The target was a bacterial phosphomevalonate dehydratase small subunit-like domain-containing protein, or possibly one domain of it.

Target sequence: MVLHGRKVIGGIAAGEALVSKMPLMGWGNVDAQHGYTVERNHPLYEVPYKGKVLVFTEPRGSGGFVGYGASRNFGTQPAAFLYRKGNNITIFAAMVMNVPTVTDFDQDPTEVIETGDYVVVNGDLGLVEVTKRALSGV

Starting minibinder: MLTKEEIIYRKALLMLKVGLEMKRLYKKFVDFMKENPDMFEDLEEDAEEVLEFVEDFIDEAKELIEKAENS

Structure prediction before any mutation:
């Protein structure tokens, strides 16, 4: 299955998908050293994102995604970012994180991709290839 | 073994490092906006919002460092 979007950050990355249907607050709600959110009511509370392809509907609020940028300084950053639609803050946050990032999909990637799916992100072309977890053997 | 004050100080140094990187990347962000204007409602206002956030983030980091060094 192939999704199409717009390049924000180029490069090729692959990994297991980690999908968040709830917006992620960054910065103060991120443990960058361990690479997970510490927002208690979040479905991904203390679920590590290192090496995952993170998939969101939209990051929440100004500066939220910037906190995940700090993960890069600890080597806990995800492999790639995917979200349906970008804005000034989320685009800038992707530049700070500096991992392959694709946005402006014609459909919500959290509706198509499930946690555990194997995902190949071609940020240079805005292409995302999804292999469902049952086929990947995960 | 790190004290609470040492943990806060190290975190503030990380904030400053990240903030200075964000300031360096601001031009790249503005260039992206100019290449993709349909993604943004108001290029000038959207760019200023990012710059203000970066400057506020750096200022907060510097304030925390100053407090730690004056303790």
């Amino acid at each position: 299955m192939v999704l199409h979007g717009r390049k924000v950050i180029g490069g090729i990355a692959a990994g297991e998908a980690l999908v968040s249907k709830m917006p992620l607050m960054g910065w103060g709600n991120v443990d960058a050293q361990h690479g997970y959110t510490v927002e208690r009511n979040h479905p991904l509370y203390e679920v590590p994102y290192k090496g995952k392809v993170l998939v969101f509907t939209e990051p929440r609020g100004s500066g939220g995604f910037v906190g995940y940028g700090a993960s890069r300084n600890f080597g806990t950053q995800p492999a790639a970012f995917l979200y349906r639609k970008g804005n000034n803050i989320t685009i800038f946050a992707a530049m700070v994180m500096n991992v392959p990032t694709v946005t402006d999909f014609d459909q919500d990637p959290t509706e198509v991709i499930e946690t555990g799916d194997y995902v190949v992100v071609n940020g240079d072309l805005g292409l995302v290839e999804v292999t469902k977890r049952a086929l990947s053997g995960v | 073994m790190l004290t609470k004050e040492e943990i806060i100080y190290r975190k503030a140094l990380l904030m400053l490092k990240v903030g200075l990187e964000m300031k360096r990347l601001y031009k790249k962000f503005v260039d992206f906006m100019k290449e993709n204007p349909d993604m943004f409602e108001d290029l000038e206002e959207d760019a200023e919002e990012v710059l203000e956030f970066v400057e506020d983030f750096i200022d907060e980091a510097k304030e925390l460092i100053e407090k730690a060094e004056n303790s």

All structures and binding effects described here came from computation, not measurement.

## Variant 1

The starting binder, the first template, received Phe29→Tyr, Asn36→Gln, Phe40→Tyr and Glu49→Asp. Predicted affinity decreased sharply. Tyr29 kept phenylalanine's place against the target's Asn88, Ile91, Phe92 and Met95, but brought a hydroxyl to a mostly nonpolar patch, where shedding its water may have been costly. Target Asn88 also lost its contact with binder position 40 and its hydrogen bonds to positions 46 and 49.

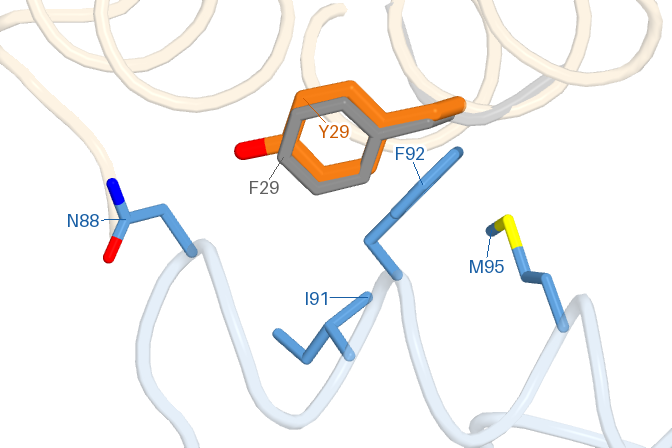
Phe29→Tyr, with the old side chain gray, the new one orange, and target Asn88, Ile91, Phe92 and Met95 blue. Dashes in these pictures mark polar contacts in a single prediction; the text goes by what most predictions agree on, which may be fewer bonds.

## Variant 2

With Phe29→Leu and Phe53→Tyr, computed binding went down steeply. In the template, Phe29 lay on the patch around target Phe92, and Phe53 against target Gly63 and Val66. The variant could not be placed reliably, so poorer filling by leucine and a badly accommodated hydroxyl were only possible explanations.

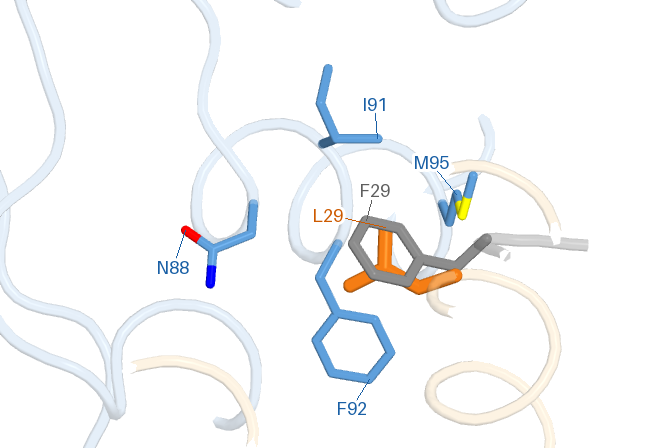
Phe29→Leu beside target Asn88, Ile91, Phe92 and Met95.

## Variant 3

Phe29→Asn, Asp38→Ala, Phe53→Trp and Phe57→Met produced a large decrease in predicted affinity. No dependable arrangement of the complex emerged. The swaps removed the charge that had paired with target Arg6 and the rings that had met target Phe92 and Trp27, plausibly weakening several attachment points at once.

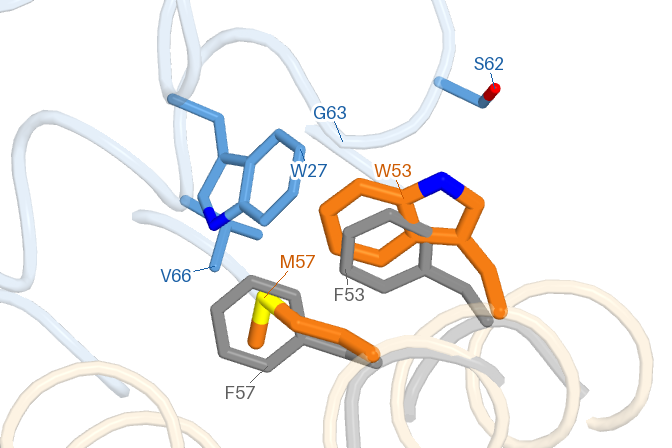
Phe53→Trp and Phe57→Met, overlaid on the template's pose, near target Trp27, Gly63 and Val66.

## Variant 4

Computed binding went down with Leu14→Met and Met22→Leu. Leu14 had rested on target Asn73 and Phe74, whereas Met14 only grazed Phe74. Leu22 retained target Phe92 and Val96 but missed Val66, perhaps lacking methionine's reach. The binder's Lys17 also lost its hydrogen bond to target Asn73, and its Val18 parted from target Ala70.

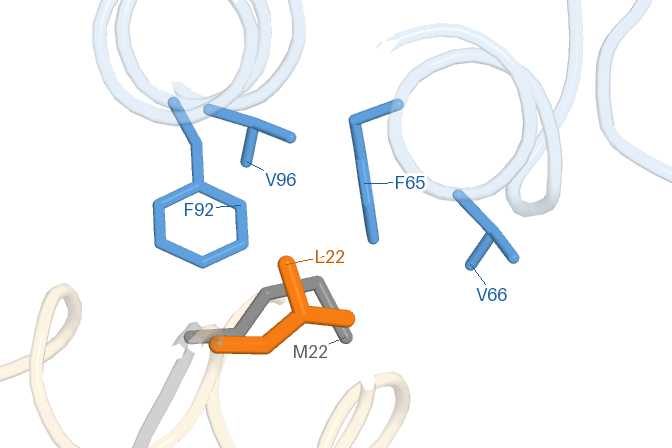
Met22→Leu among target Phe65, Val66, Phe92 and Val96.

## Variant 5

Met15→Lys and Val18→Ile increased predicted affinity, and this variant became the template. Ile18 sat on target Ala70 as valine had, while Lys15 met target Trp27 more lightly than methionine had. Isoleucine's extra carbon may have buried more nonpolar surface, but the contacts did not clearly explain the gain.

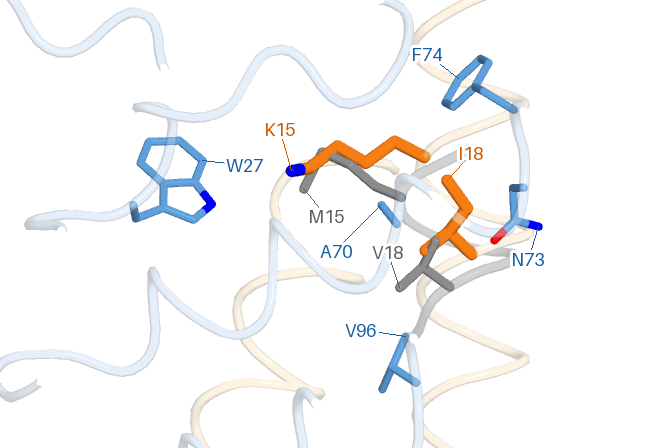
Val18→Ile and Met15→Lys near target Trp27, Ala70, Asn73 and Phe74.

## Variant 6

Phe32→Tyr and Leu43→Ile left computed binding essentially unchanged, and neither was kept. Tyr32 preserved the ring's contacts with target Val8, Ile91 and Met95 and added a hydrogen bond to the backbone of target Lys7. Binder position 43 made no lasting contact in either form. The new bond may merely have repaid the cost of taking the hydroxyl out of water.

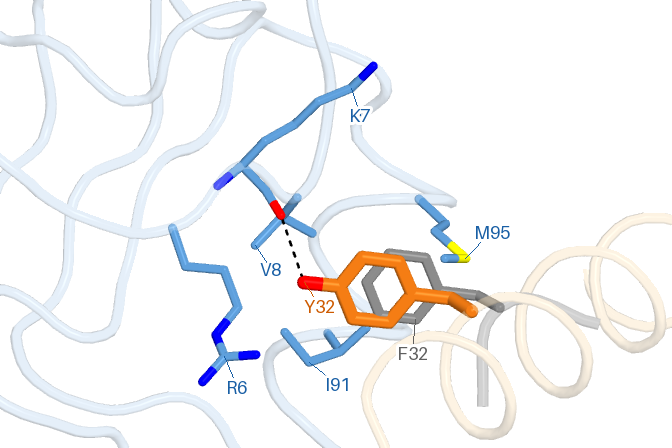
Phe32→Tyr beside target Lys7, Val8, Ile91 and Met95.

## Variant 7

Predicted affinity decreased greatly after Ile18→Val, Phe29→Tyr, Asn36→Asp and Asp46→Gln. The binder's Asp36 gained a salt bridge to target Arg6, but its Asp38 lost one. Target Asn88 gave up its backbone hydrogen bond with binder position 46 and its contact with binder Phe40. Similar losses had accompanied Tyr29 in variant 1, suggesting that the hydroxyl disturbed this region.

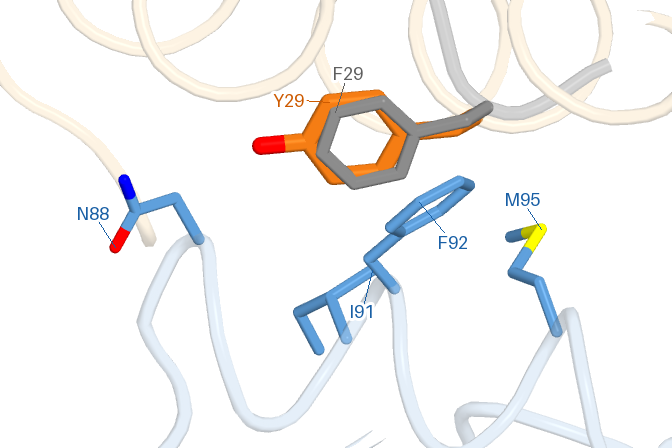
Phe29→Tyr against target Asn88, Ile91, Phe92 and Met95.

## Variant 8

This variant combined Met22→Ile, Leu25→Ile, Tyr26→Phe and Glu49→Tyr, and its computed binding went down. Ile25 and Phe26 made closer contact with target Phe92, but Ile22, like leucine before it, lost target Val66. Tyr49 leaned on target Ile89 where glutamate had hydrogen-bonded to target Asn88. The added nonpolar contact apparently did not cover these losses.

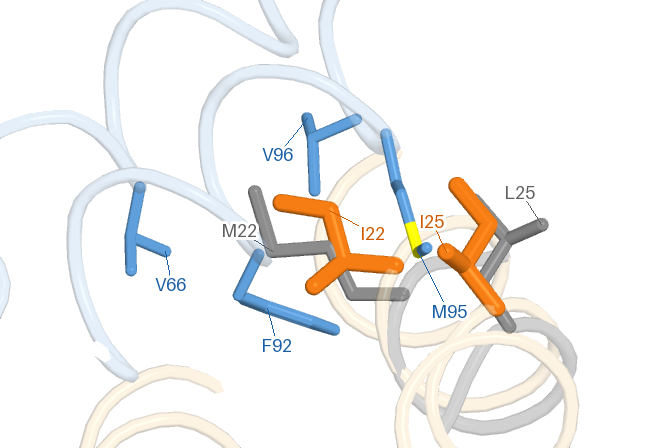
Met22→Ile and Leu25→Ile with target Val66, Phe92, Met95 and Val96.

## Variant 9

With Glu21→Arg, Phe32→Tyr, Glu48→Lys and Phe53→Leu, computed binding went up, and all four swaps entered the template. Glu21 had lacked a stable partner, whereas the longer Arg21 hydrogen-bonded to the backbone of target Gly69, despite the nearby positive charge of target Arg72. Tyr32 again bonded to the backbone of target Lys7, Leu53 kept target Gly63 and Val66, and Lys48 stayed off the interface. Since Tyr32 had brought no evident gain in variant 6, Arg21 was a plausible contributor, though it was never isolated.

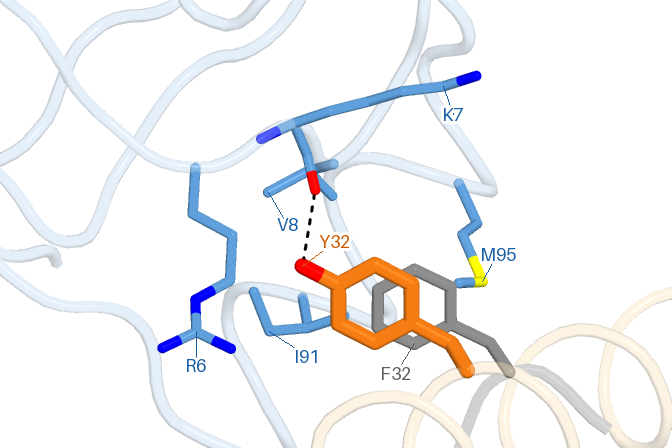
Phe32→Tyr with target Arg6, Lys7, Val8, Ile91 and Met95.

## Variant 10

A steep decrease in predicted affinity followed Tyr32→Asp and Met39→Asn. Both old side chains had covered target Ile91, with Tyr32 extending to target Val8 and Met95. Short polar replacements probably suited this greasy surface poorly, although the variant's position was too uncertain to assign contacts.

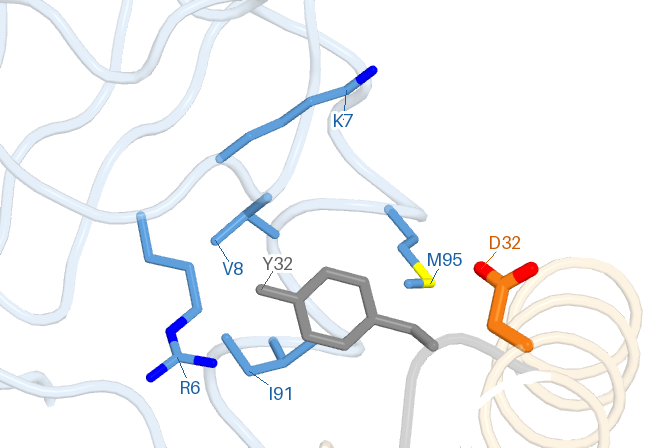
Tyr32→Asp, overlaid on the template's pose, near target Lys7, Val8, Ile91 and Met95.

## Variant 11

Arg21→Tyr, Met22→Ala, Phe29→Pro and Phe57→Ile sent computed binding far down. Tyr21 lacked the hydrogen bond to target Gly69, Ala22 had no lasting contact, and Pro29 retained only target Met95. The binder shifted, and its Leu14 left target Asn73 and Phe74. Proline, which has no backbone amide hydrogen, may also have distorted the first helix.

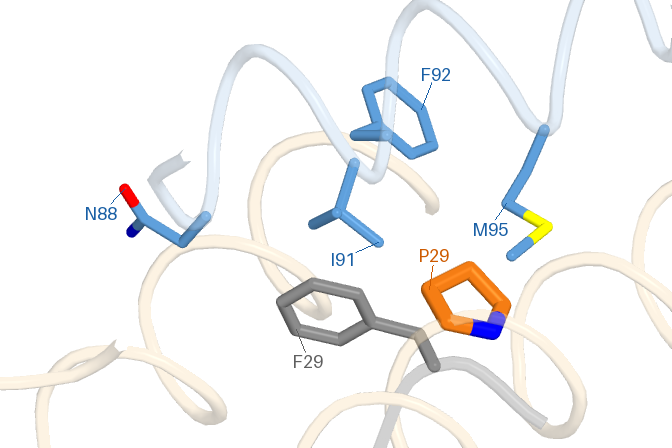
Phe29→Pro beside target Asn88, Ile91, Phe92 and Met95.

## Variant 12

The loop swaps Met39→Thr and Phe40→Gln decreased predicted affinity sharply. Met39 had lain against target Arg6 and Ile91, and Phe40 against target Asn88 and Ile91. Their polar successors only brushed the surface. The loop between the helices thus appeared to be a working part of the interface that depended on bulky nonpolar side chains.

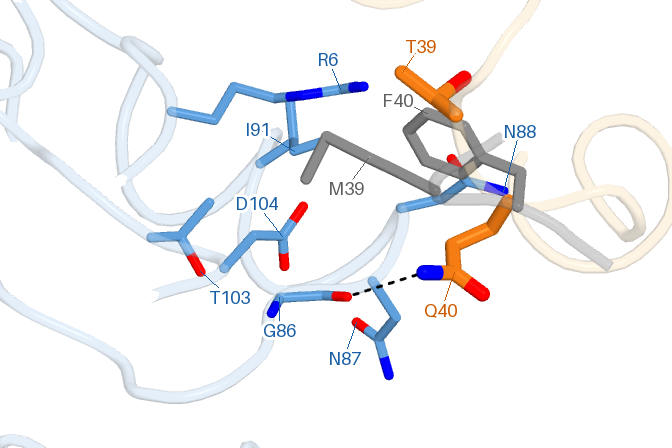
Met39→Thr and Phe40→Gln near target Arg6, Asn88 and Ile91.

## Variant 13

Predicted affinity increased with Leu43→Pro and Asp46→Glu, and both joined the template. Glu46 kept aspartate's packing and backbone hydrogen bond with target Asn88, and binder position 43 still had no stable partner, so the contacts left the gain unexplained. Proline is often well tolerated at the start of a helix and may have steadied the second one.

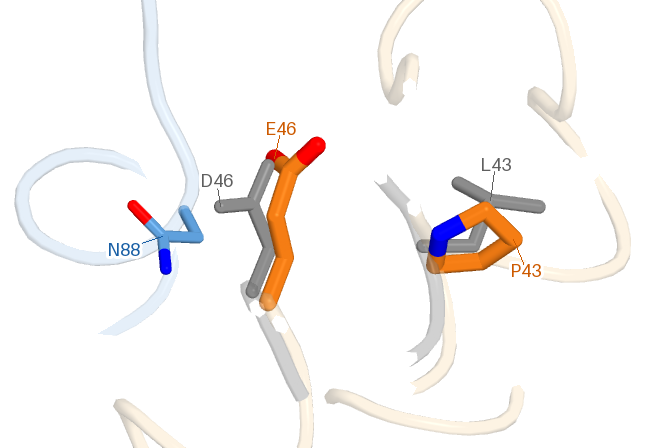
Asp46→Glu and Leu43→Pro with target Asn88.

## Variant 14

After Lys11→Gln and Phe57→Tyr, computed binding went down. Lys11 had lain along target Trp27 and hydrogen-bonded to the backbone of target Val30, and the shorter Gln11 did neither. The binder's Leu14 also lost target Trp27, Ala70 and Asn73. Tyr57 stayed on that tryptophan, making the lysine swap the likelier cause, though not a proven one.

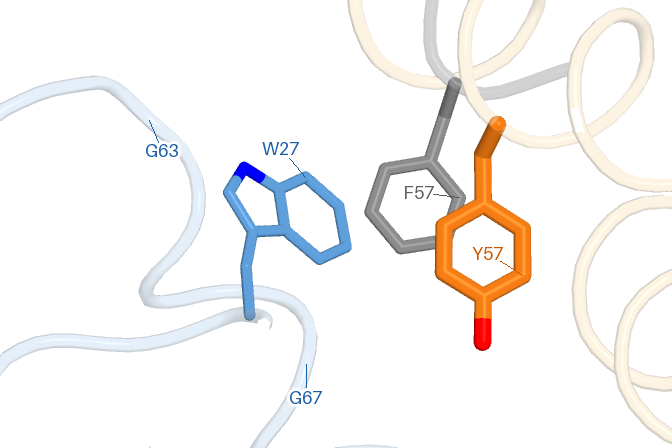
Phe57→Tyr near target Trp27, Gly63 and Gly67.

## Variant 15

Met22→Trp, Lys28→Phe, Met39→Thr and Phe40→Trp greatly decreased predicted affinity. Trp22 kept target Val66 and Phe92 and spread onto Phe65, Gly69 and Val96. However, Phe28 only skimmed target Met95, Thr39 lost target Ile91, and the binder's Lys11 and Leu14 no longer rested on target Trp27. The bulky ring at position 22 may have gained its contacts at the expense of the fit elsewhere.

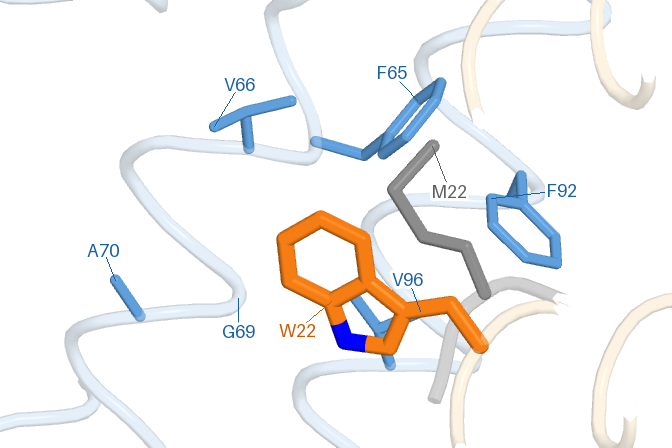
Met22→Trp among target Phe65, Val66, Gly69, Phe92 and Val96.

## Variant 16

Computed binding went down heavily with Lys28→His, Phe29→Tyr, Asp38→Thr and Met39→Gln. The salt bridge to target Arg6 disappeared and the binder settled in a different position, with His28 on target Trp27 and Tyr29 on target Val66, Phe92 and Val96. Altering the loop and Phe29 together probably released the hold around target Ile91.

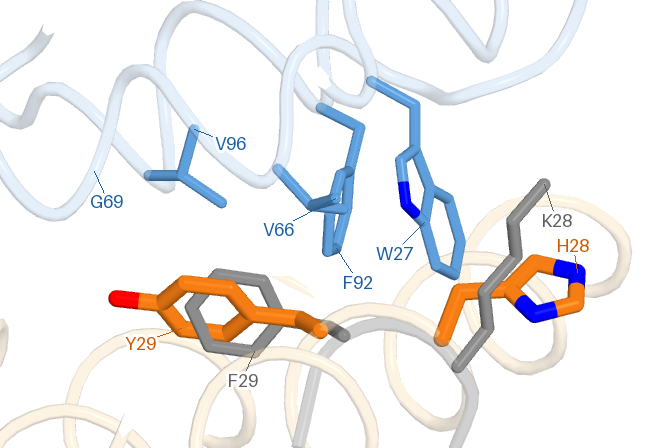
Phe29→Tyr and Lys28→His, with the old binder overlaid on the new pose, near target Trp27, Val66, Phe92 and Val96.

## Variant 17

Tyr26→Val and Tyr32→Arg decreased predicted affinity. Val26 met target Phe92 more firmly than tyrosine had. Arg32 hydrogen-bonded to the backbone of target Val8 and kept target Met95, but lost the ring's packing on target Val8 and Ile91. A backbone hydrogen bond seemed a poor substitute for aromatic cover there.

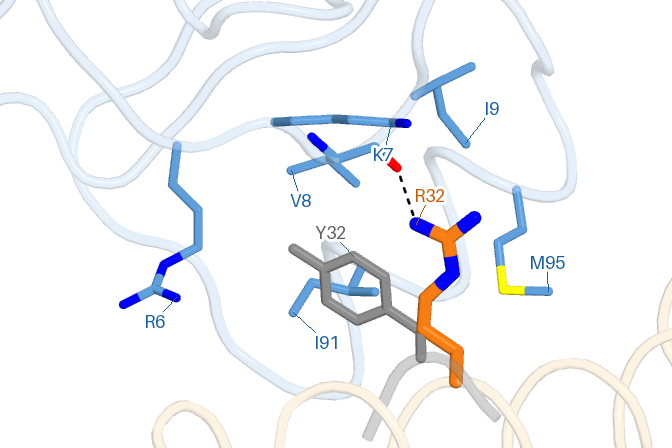
Tyr32→Arg beside target Lys7, Val8, Ile91 and Met95.

## What the predictions favored

Variant 13 was the best design overall, with predicted affinity far above that of the starting binder. It carried Met15→Lys, Val18→Ile, Glu21→Arg, Phe32→Tyr, Leu43→Pro, Asp46→Glu, Glu48→Lys and Phe53→Leu.

Final sequence: MLTKEEIIYRKALLKLKIGLRMKRLYKKFVDYMKENPDMFEDPEEEAKEVLELVEDFIDEAKELIEKAENS

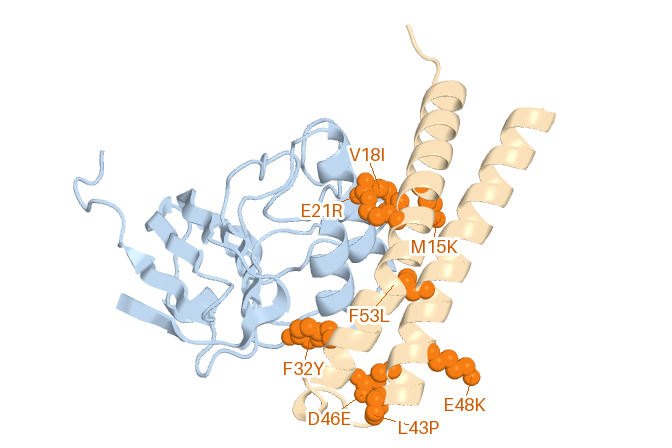
The final complex, with the target pale blue, the binder pale orange, and side chains that differ from the start as orange spheres.

Because swaps always came in groups, preferences at single positions remained inferences. The predictions chiefly favored nonpolar cover over the target's Ile91, Phe92 and Met95 and their neighbors. The binder supplied it with phenylalanine at 29, tyrosine or phenylalanine at 32, and methionine and phenylalanine at loop positions 39 and 40. Along the first helix, they favored flexible Met22 reaching target Val66, with Leu14 and Ile18 around target Ala70.

The favored polar groups bordered this core: Lys11 and Arg21 reaching the target backbone, Asp38 paired with target Arg6, and Glu46 and Glu49 at target Asn88. The changes to avoid were replacing the binder's Phe29, even with tyrosine, putting charged residues at 32 or polar ones at 39 and 40, and making position 22 smaller, branched or much bulkier. Added contacts did not raise computed binding when they came with losses at these sites.